Antibody Fv edits against a cupin type-2 domain-containing protein from Chloroflexota

Target sequence (residues unprefixed): MPFCNIKSRPELEVAPNAMTKTFWGENMLLSLIKLQPHTEVPTHRHTHEQVGIVLEGEVLLWIGNEQCLLKSGDCFIVPSNVDHGACTEASHSLIADIFSPIREEFIY

Starting Fv (heavy chain H:, light chain L:, each numbered sequentially): VH: QVQLVESGGGVVQPGRSLRLSCAASGFTVSDYLMHWIRQSPGKGLEWVAIIWYDGDSKYYADSVKGRFTISRDNSKNTLYLQMNSLRAEDTAVYYCAKSLSKGRIYTFAMDVWGQGTTVTVSS VL: DIQMTQSPSTLSTSVGDRVTITCRASQSVTSFLAWYQQKPGKAPKLLIYKVDDLESGVPSRFSGSGSGTEFTLTISSLQPDDFATYYCQQFLFRSTFGQGTKLEIK

The predicted pose of the binder on its target:
């Protein structure tokens, strides 16, 4: 199980037009989330610490009282229980997130 | 000291083009997010376009997408709005504005506005 | 898109009155809300940033409060210079403005 097959992994819906594929070990969960153009992940929070990197495209991300347009290669940190959300405009976005501890709603 | 001055407004027929300019002084336009906002009697304040400090990322309101182009000339410290295929509903006072903070993080709030230039689209 | 709705649209008031203007967002904007003042023939002027941060030179009689979807601008004791139109702006994404609240002399 150390090598993951992304192609065969079923998608989970995070929000309308925001689909993820997840893989996990003992303490960390990897989420590969794809946001279609003109997509919003509404403001939410969770106890899990989250770090991420934009792999493709652009995303407007807000974390607490800060907001930033992120492009491919840009990284971010969402501390535990901090409000955050995201949206895309004309460009799609592919983002890799890591959660610790494992987000149980993202296990399947 | 910190000032924005718009120019290029006028009366034009529908379907025509117009180019607005916004000359900045007291700060460097490429350090900030720069905006165009318009104000009309019927619709109030409406954000139109934004250009990122790096000049590459540009976003438009749906009402102007495909017709308007935001740009800047850093050597002249000047922001532009090219308006093509003008419609009656584009009639407004057009303001340019600078973001409150420098850089790519933060602030679509606007602390310095120009005095505006009037665009009237009528046959 | 996030709609911003202000109330009231017009308010007739007297010097010295306490004035409250509300702004409601169609979805949460967390704390990404600003207030502007506009006088006839002039551009809007930023008063308050991020709900409650007064801009430099703004009198302390102005204050802001709220979070999420409901926000309030308060003028504790109205002065003659405060008769103007006030706008809220959400700046979470795709900036949108309220329709404005005009303060008029009673």
């Amino acid at each position: 199980m150390p090598f993951c097959n992304i192609k065969s992994r079923p998608e989970l819906e995070v929000a309308p037009n925001a689909m993820t594929k997840t893989f996990w070990g003992e303490n960390m969960l990897l989420s590969l989330i794809k946001l279609q153009p003109h997509t919003e992940v509404p403001t939410h929070r969770h106890t899990h610490e989250q770090v991420g990197i934009v792999l493709e495209g652009e995303v407007l991300l807000w974390i607490g009282n800060e907001q930033c347009l992120l492009k491919s290669g840009d990284c971010f940190i969402v501390p535990s229980n901090v409000d955050h959300g995201a949206c895309t405009e004309a460009s799609h976005s592919l983002i890799a997130d890591i959660f610790s501890p494992i987000r149980e709603e993202f296990i399947y | 000291q910190v000032q924005l001055v718009e120019s290029g407004g006028g009366v034009v027929q529908p379907g025509r083009s117009l180019r607005l300019s916004c000359a900045a002084s007291g700060f460097t336009v490429s350090d900030y997010l720069m905006h165009w906002i318009r104000q009309s009697p019927g619709k109030g304040l409406e954000w139109v376009a934004i250009i990122w400090y790096d000049g590459d990322s540009k976003y438009y309101a749906d009402s102007v997408k495909g017709r308007f182009t935001i740009s800047r000339d850093n050597s002249k410290n000047t922001l532009y709005l090219q308006m093509n295929s003008l419609r009656a509903e584009d009639t407004a006072v057009y303001y340019c504005a600078k973001s409150l903070s420098k850089g790519r993080i933060y602030t679509f709030a606007m602390d310095v506005w120009g005095q505006g230039t009037t665009v009237t689209v009528s046959s | 898109d996030i709609q911003m709705t202000q109330s009231p649209s017009t308010l007739s008031t007297s010097v010295g009155d306490r004035v409250t203007i509300t702004c409601r967002a169609s979805q949460s904007v967390t704390s990404f809300l600003a207030w502007y003042q506009q006088k006839p023939g002039k551009a809007p002027k930023l008063l308050i940033y991020k709900v409650d941060d007064l801009e430099s030179g703004v009198p302390s009689r102005f204050s802001g409060s709220g979070s999420g979807t409901e926000f309030t601008l308060t003028i504790s004791s109205l002065q003659p210079d405060d008769f103007a139109t006030y706008y809220c702006q959400q700046f979470l994404f795709r900036s949108t403005f309220g329709q404005g609240t005009k303060l008029e002399i009673k």

All structures and outcomes here are computed predictions, and none has been tested experimentally.

1. H:S57G is predicted to diminish binding relative to the starting Fv, our initial parent sequence. The serine in CDR-H2 hydrogen bonds to the target's E58 and K71, while glycine makes no lasting contact. A hydroxyl can both donate and accept hydrogen bonds, which suits a spot between an acid and a lysine, and losing it is the likely cost.

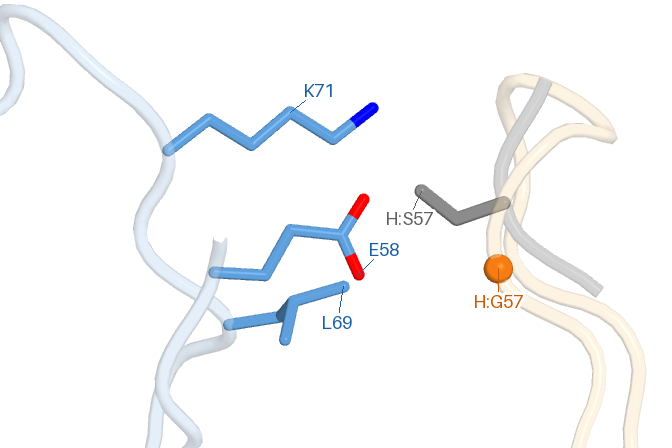
H:S57G near target E58, L69 and K71, with the old side chain in gray, the new one in orange and target residues in blue. Here and below, any dashes link polar atoms that lie close in one sampled model; the discussion ignores those that don't recur across predictions.

2. With L:F32R+L:F91D, predicted binding is greatly diminished. In the parent sequence, L:F32 in CDR-L1 lies against W62, N65, E66 and Q67, and L:F91 in CDR-L3 hydrogen bonds to Q67 through its backbone. The candidate cannot be placed reliably on the target, so its contacts are unknown. Swapping aromatic rings for charges may spoil the packing, but neither edit can be blamed individually.

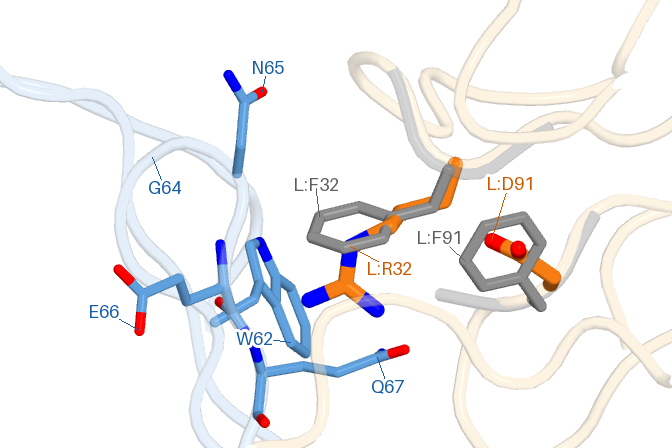
L:F32R+L:F91D laid onto the parent's pose, with target W62, G64, N65, E66 and Q67.

3. H:F108W+L:F91A is predicted to boost binding and becomes the parent sequence. H:F108 in CDR-H3 rested on L60 and Q67, whereas the tryptophan only grazes Q67. L:A91 keeps the backbone hydrogen bond to Q67, which evidently needs no ring. The gains appear elsewhere: H:W52 now reaches L60, and H:Y106 settles against Q67. Enlarging one side chain while shrinking another may let the loops repack, though the credit belongs to the pair.

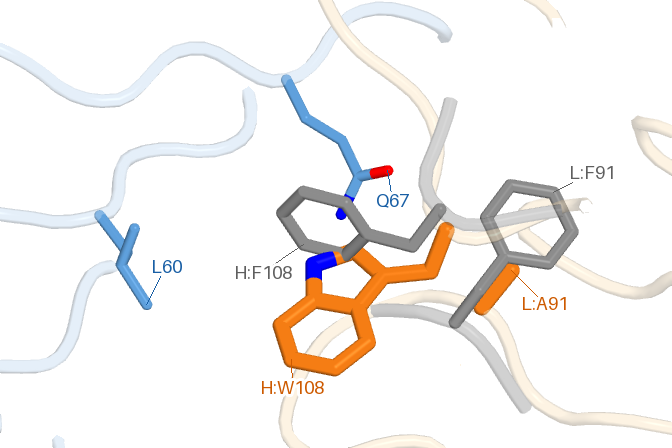
H:F108W+L:F91A with target L60 and Q67.

4. L:F93P brings a steep drop in predicted binding. The CDR-L3 phenylalanine sits against E40, W62 and C87, and with proline there the complex has no dependable pose. Proline offers much less surface to this largely nonpolar patch, and it also restricts the backbone right beside L:L92, which hydrogen bonds to Q67. Either effect could contribute.

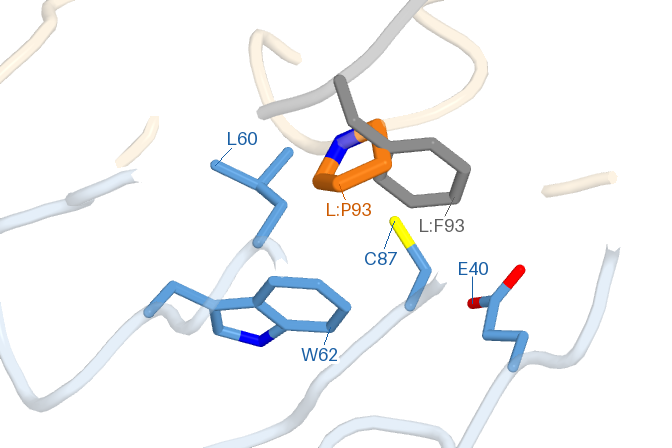
L:F93P with target E40, L60, W62 and C87.

5. The pair H:Y59I+L:F32T is predicted to diminish binding severely. H:Y59 in CDR-H2 hydrogen bonds to E58 and leans on L60 and E89, while L:F32 covers W62 and the stretch from N65 to Q67. No trustworthy placement emerges for the candidate. Both replacements are smaller and branch close to the backbone, so they probably cover less of the target, but their effects cannot be separated.

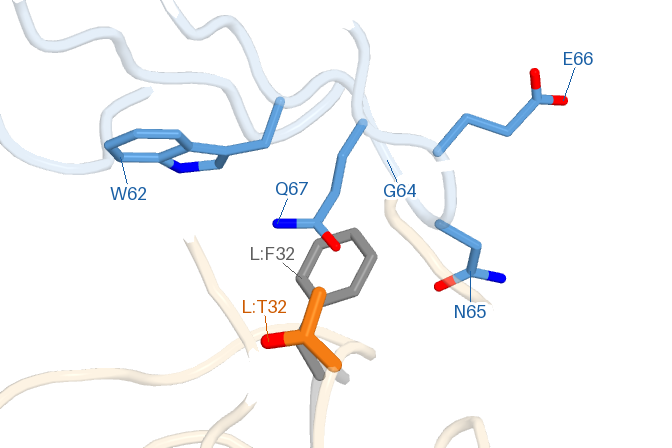
L:F32T laid onto the parent's pose, with target W62, G64, N65, E66 and Q67.

6. Predicted binding is diminished by H:Y106V. This CDR-H3 tyrosine packs against Q67 and C68 and shares a backbone-to-backbone hydrogen bond with Q67. Valine keeps the bond but loses the packing. The light chain also loosens: L:F32 leaves W62, L:K50 loses its hydrogen bond to the N65 backbone, and L:A91 loses its bond to Q67. The ring may therefore help seat both chains.

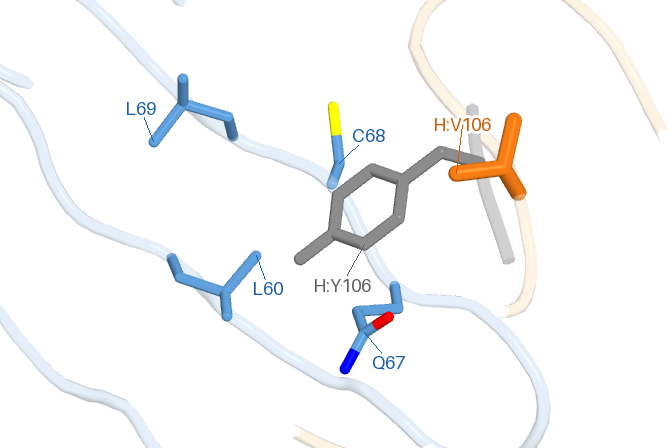
H:Y106V with target L60, Q67, C68 and L69.

7. L:V51A gives a predicted boost in binding and joins the parent sequence. Neither valine nor alanine at this CDR-L2 position touches the target consistently, and the only change noted at the interface is that H:Y106 comes off C68. The contacts do not explain the gain.

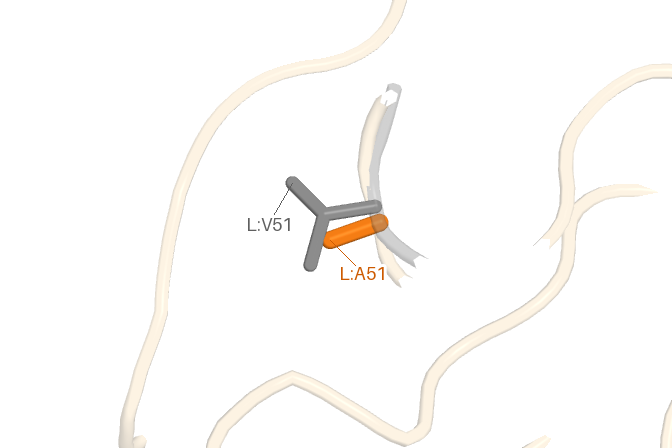
L:V51A, with no target residue near enough to draw.

8. Binding is predicted to get a boost from H:S99D, which is also carried forward. The position lies at the base of CDR-H3 and has no stable target contact before or after. Elsewhere, H:Y59 rests on L60, the framework residue H:K65 forms a salt bridge with E89, and H:R104 gains a backbone-to-backbone hydrogen bond with L69. The aspartate presumably acts indirectly, perhaps by adjusting the loop's shape or the Fv's approach.

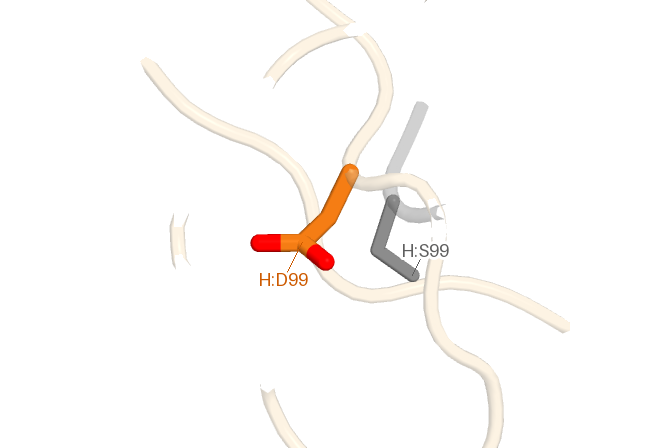
H:S99D, with no target residue close enough to show.

9. Together, H:I105K+H:Y106V are predicted to diminish binding, so the parent sequence stays. Lysine keeps the CDR-H3 isoleucine's contact with C68 and adds a salt bridge to E66. Valine holds on to Q67 but gives up the tyrosine's contacts with L60 and C68. H:W108 gains a hydrogen bond to Q67, while the bonds from H:Y59 to E58 and L:Q27 to E40 disappear, as does H:R104's packing on C68. Candidate 6 makes the valine the likelier cause.

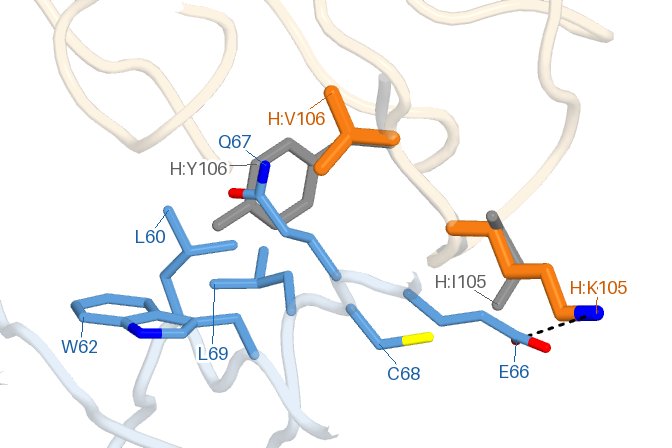
H:I105K+H:Y106V with target L60, W62, E66, Q67, C68 and L69.

10. For L:D53E+L:F93P, the prediction is sharply diminished binding. L:53 in CDR-L2 stays clear of the target with either acid. Proline touches W62, C87 and now L60, but misses E40. L:T30 moves from T43 to D83, and the hydrogen bonds from H:S57 to K71 and H:Y59 to E58 are lost. Changes so far apart suggest that the whole Fv shifts, and candidate 4 points toward the proline.

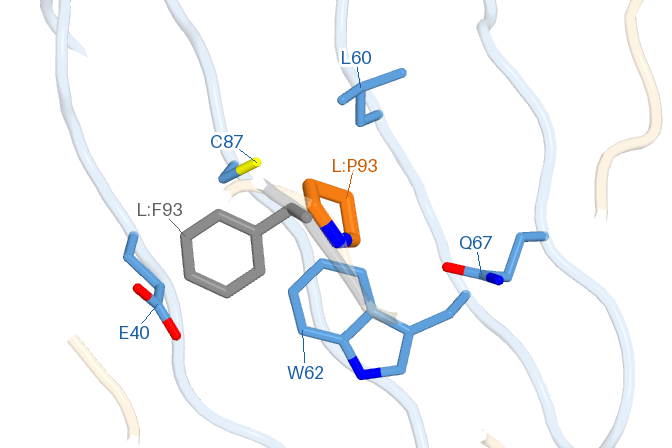
L:F93P with target E40, L60, W62, Q67 and C87.

11. L:F93P alone, on the current parent sequence, is also predicted to diminish binding heavily. Proline again trades E40 for L60, and L:T30 again slides from T43 to D83. H:W108 picks up L60, but H:Y59 and L:Q27 lose their hydrogen bonds to E58 and E40. The proline is thus enough for a loss like that of candidate 10. Touching W62 and C87 apparently does not substitute for fitting them as phenylalanine does.

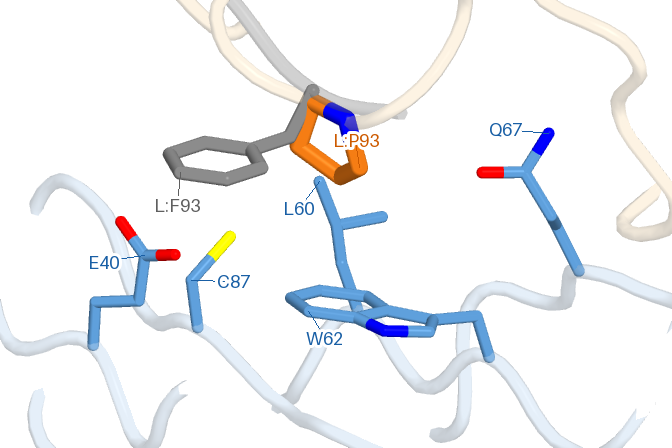
L:F93P as a single edit, with target E40, L60, W62, Q67 and C87.

12. Made on the current parent sequence, H:Y106V is predicted to diminish binding greatly. Valine keeps both packing and the backbone bond at Q67 but no longer reaches L60 or C68. H:Y59 also leaves L60, and H:R104 and H:I105 leave C68. A new hydrogen bond from H:W108 to Q67 does not make up for this. The tyrosine seems to hold its neighbors against the target's strands as well as covering them itself.

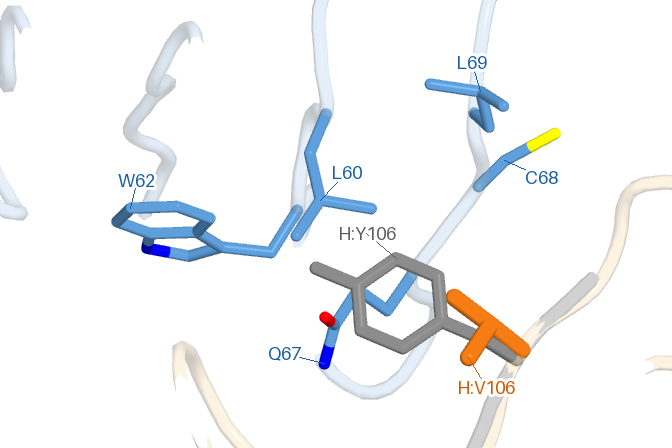
H:Y106V with target L60, W62, Q67, C68 and L69.

13. H:L33G+L:D53E diminishes binding in the prediction. Neither H:33 in CDR-H1 nor L:53 has a persistent target contact in either form, so the contacts offer no explanation. Glycine could remove support beneath the neighboring loops, but neither edit is tested alone.

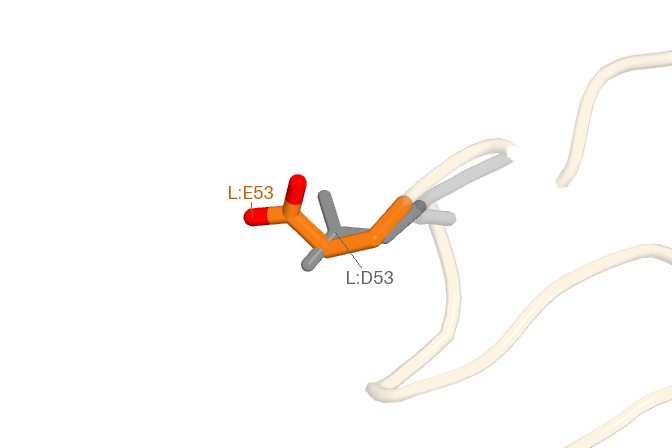
L:D53E, with no target residue within drawing range.

14. H:I105K leaves predicted binding about unchanged, and the parent sequence is retained. Isoleucine's contact with C68 gives way to a lysine salt bridge with E66. The exchange looks roughly even, plausibly because surface charges must shed water to pair up. This supports the valine as the problem in candidate 9, although that pair loses less than the valine alone, so the effects may not simply add.

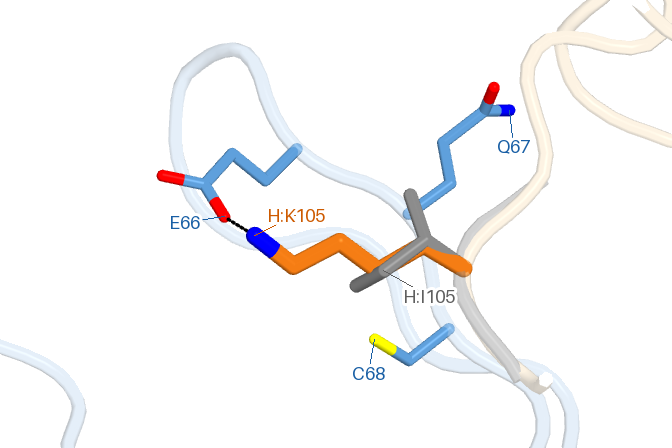
H:I105K with target E66, Q67 and C68.

15. Diminished binding is the prediction for H:Y59L. Leucine still touches E89, but it has no hydroxyl for E58 and drops the contact with L60. H:R104 also loses its backbone bond to L69, and H:I105 comes away from C68. This site seems to need tyrosine's combination of a broad ring and a polar tip.

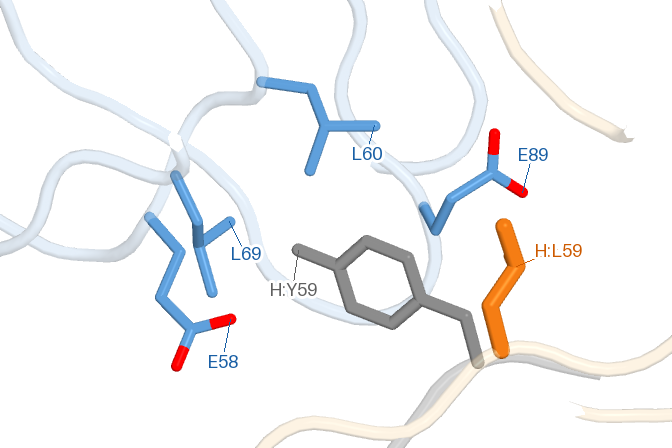
H:Y59L with target E58, L60, L69 and E89.

16. H:Y106T is predicted to diminish binding by a wide margin. Like valine, threonine keeps the packing and backbone bond at Q67 while losing L60 and C68. H:W108 again hydrogen bonds to Q67, and H:Y59 loses its bond to E58. Since polar and nonpolar residues of similar shape both fall short, the missing ingredient is probably the ring's size and reach.

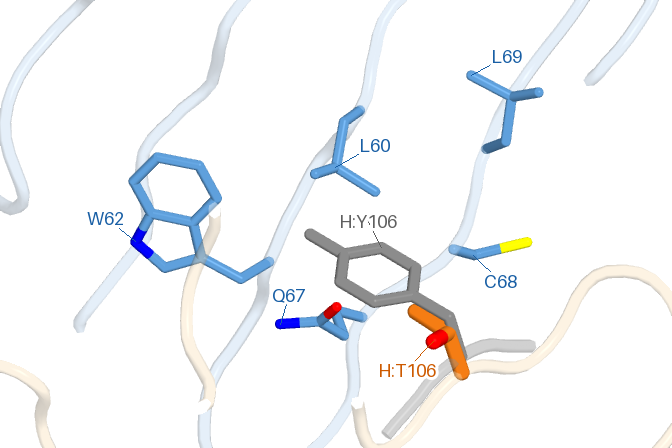
H:Y106T with target L60, W62, Q67, C68 and L69.

The best design is candidate 8, which carries H:S99D+H:F108W+L:V51A+L:F91A. It has a confidently modelled interface and is predicted to bind far better than the starting Fv.

Final sequence: VH: QVQLVESGGGVVQPGRSLRLSCAASGFTVSDYLMHWIRQSPGKGLEWVAIIWYDGDSKYYADSVKGRFTISRDNSKNTLYLQMNSLRAEDTAVYYCAKDLSKGRIYTWAMDVWGQGTTVTVSS VL: DIQMTQSPSTLSTSVGDRVTITCRASQSVTSFLAWYQQKPGKAPKLLIYKADDLESGVPSRFSGSGSGTEFTLTISSLQPDDFATYYCQQALFRSTFGQGTKLEIK

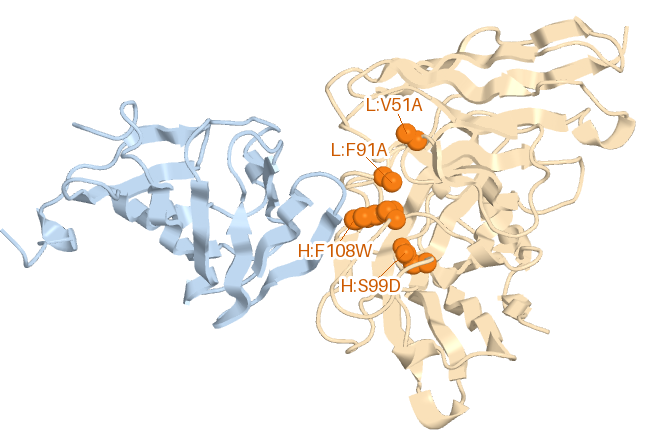
The final complex, with the target in pale blue, the Fv in pale orange and side chains that differ from the start as orange spheres.

Against this target, the predictions favor aromatic side chains over the strand surface formed by L60, W62, Q67, C68 and C87. The clearest cases are tyrosine at H:106, phenylalanine at L:93 and tyrosine at H:59. H:W52 and L:F32 fit the same pattern, though the first is never edited and the second only in pairs. Main-chain hydrogen bonds tie H:Y106, L:A91 and L:L92 to Q67, and H:R104 to L69, but keeping the bond at H:106 is not enough without the ring.

Around that center, the predictions favor hydroxyls at H:57 and H:59 facing E58. The modelled complex also matches charges, pairing H:D54 with K71, H:R104 with D74, and H:K65 and L:R94 with E89, although none of these binder residues is edited. H:105 accepts either isoleucine or lysine.

The edits to avoid are proline at L:93, small branched residues at H:106, leucine at H:59 and glycine at H:57. Positions off the interface deserve attention too, since alanine at L:51 and aspartate at H:99 each boost predicted binding without any steady contact with the target.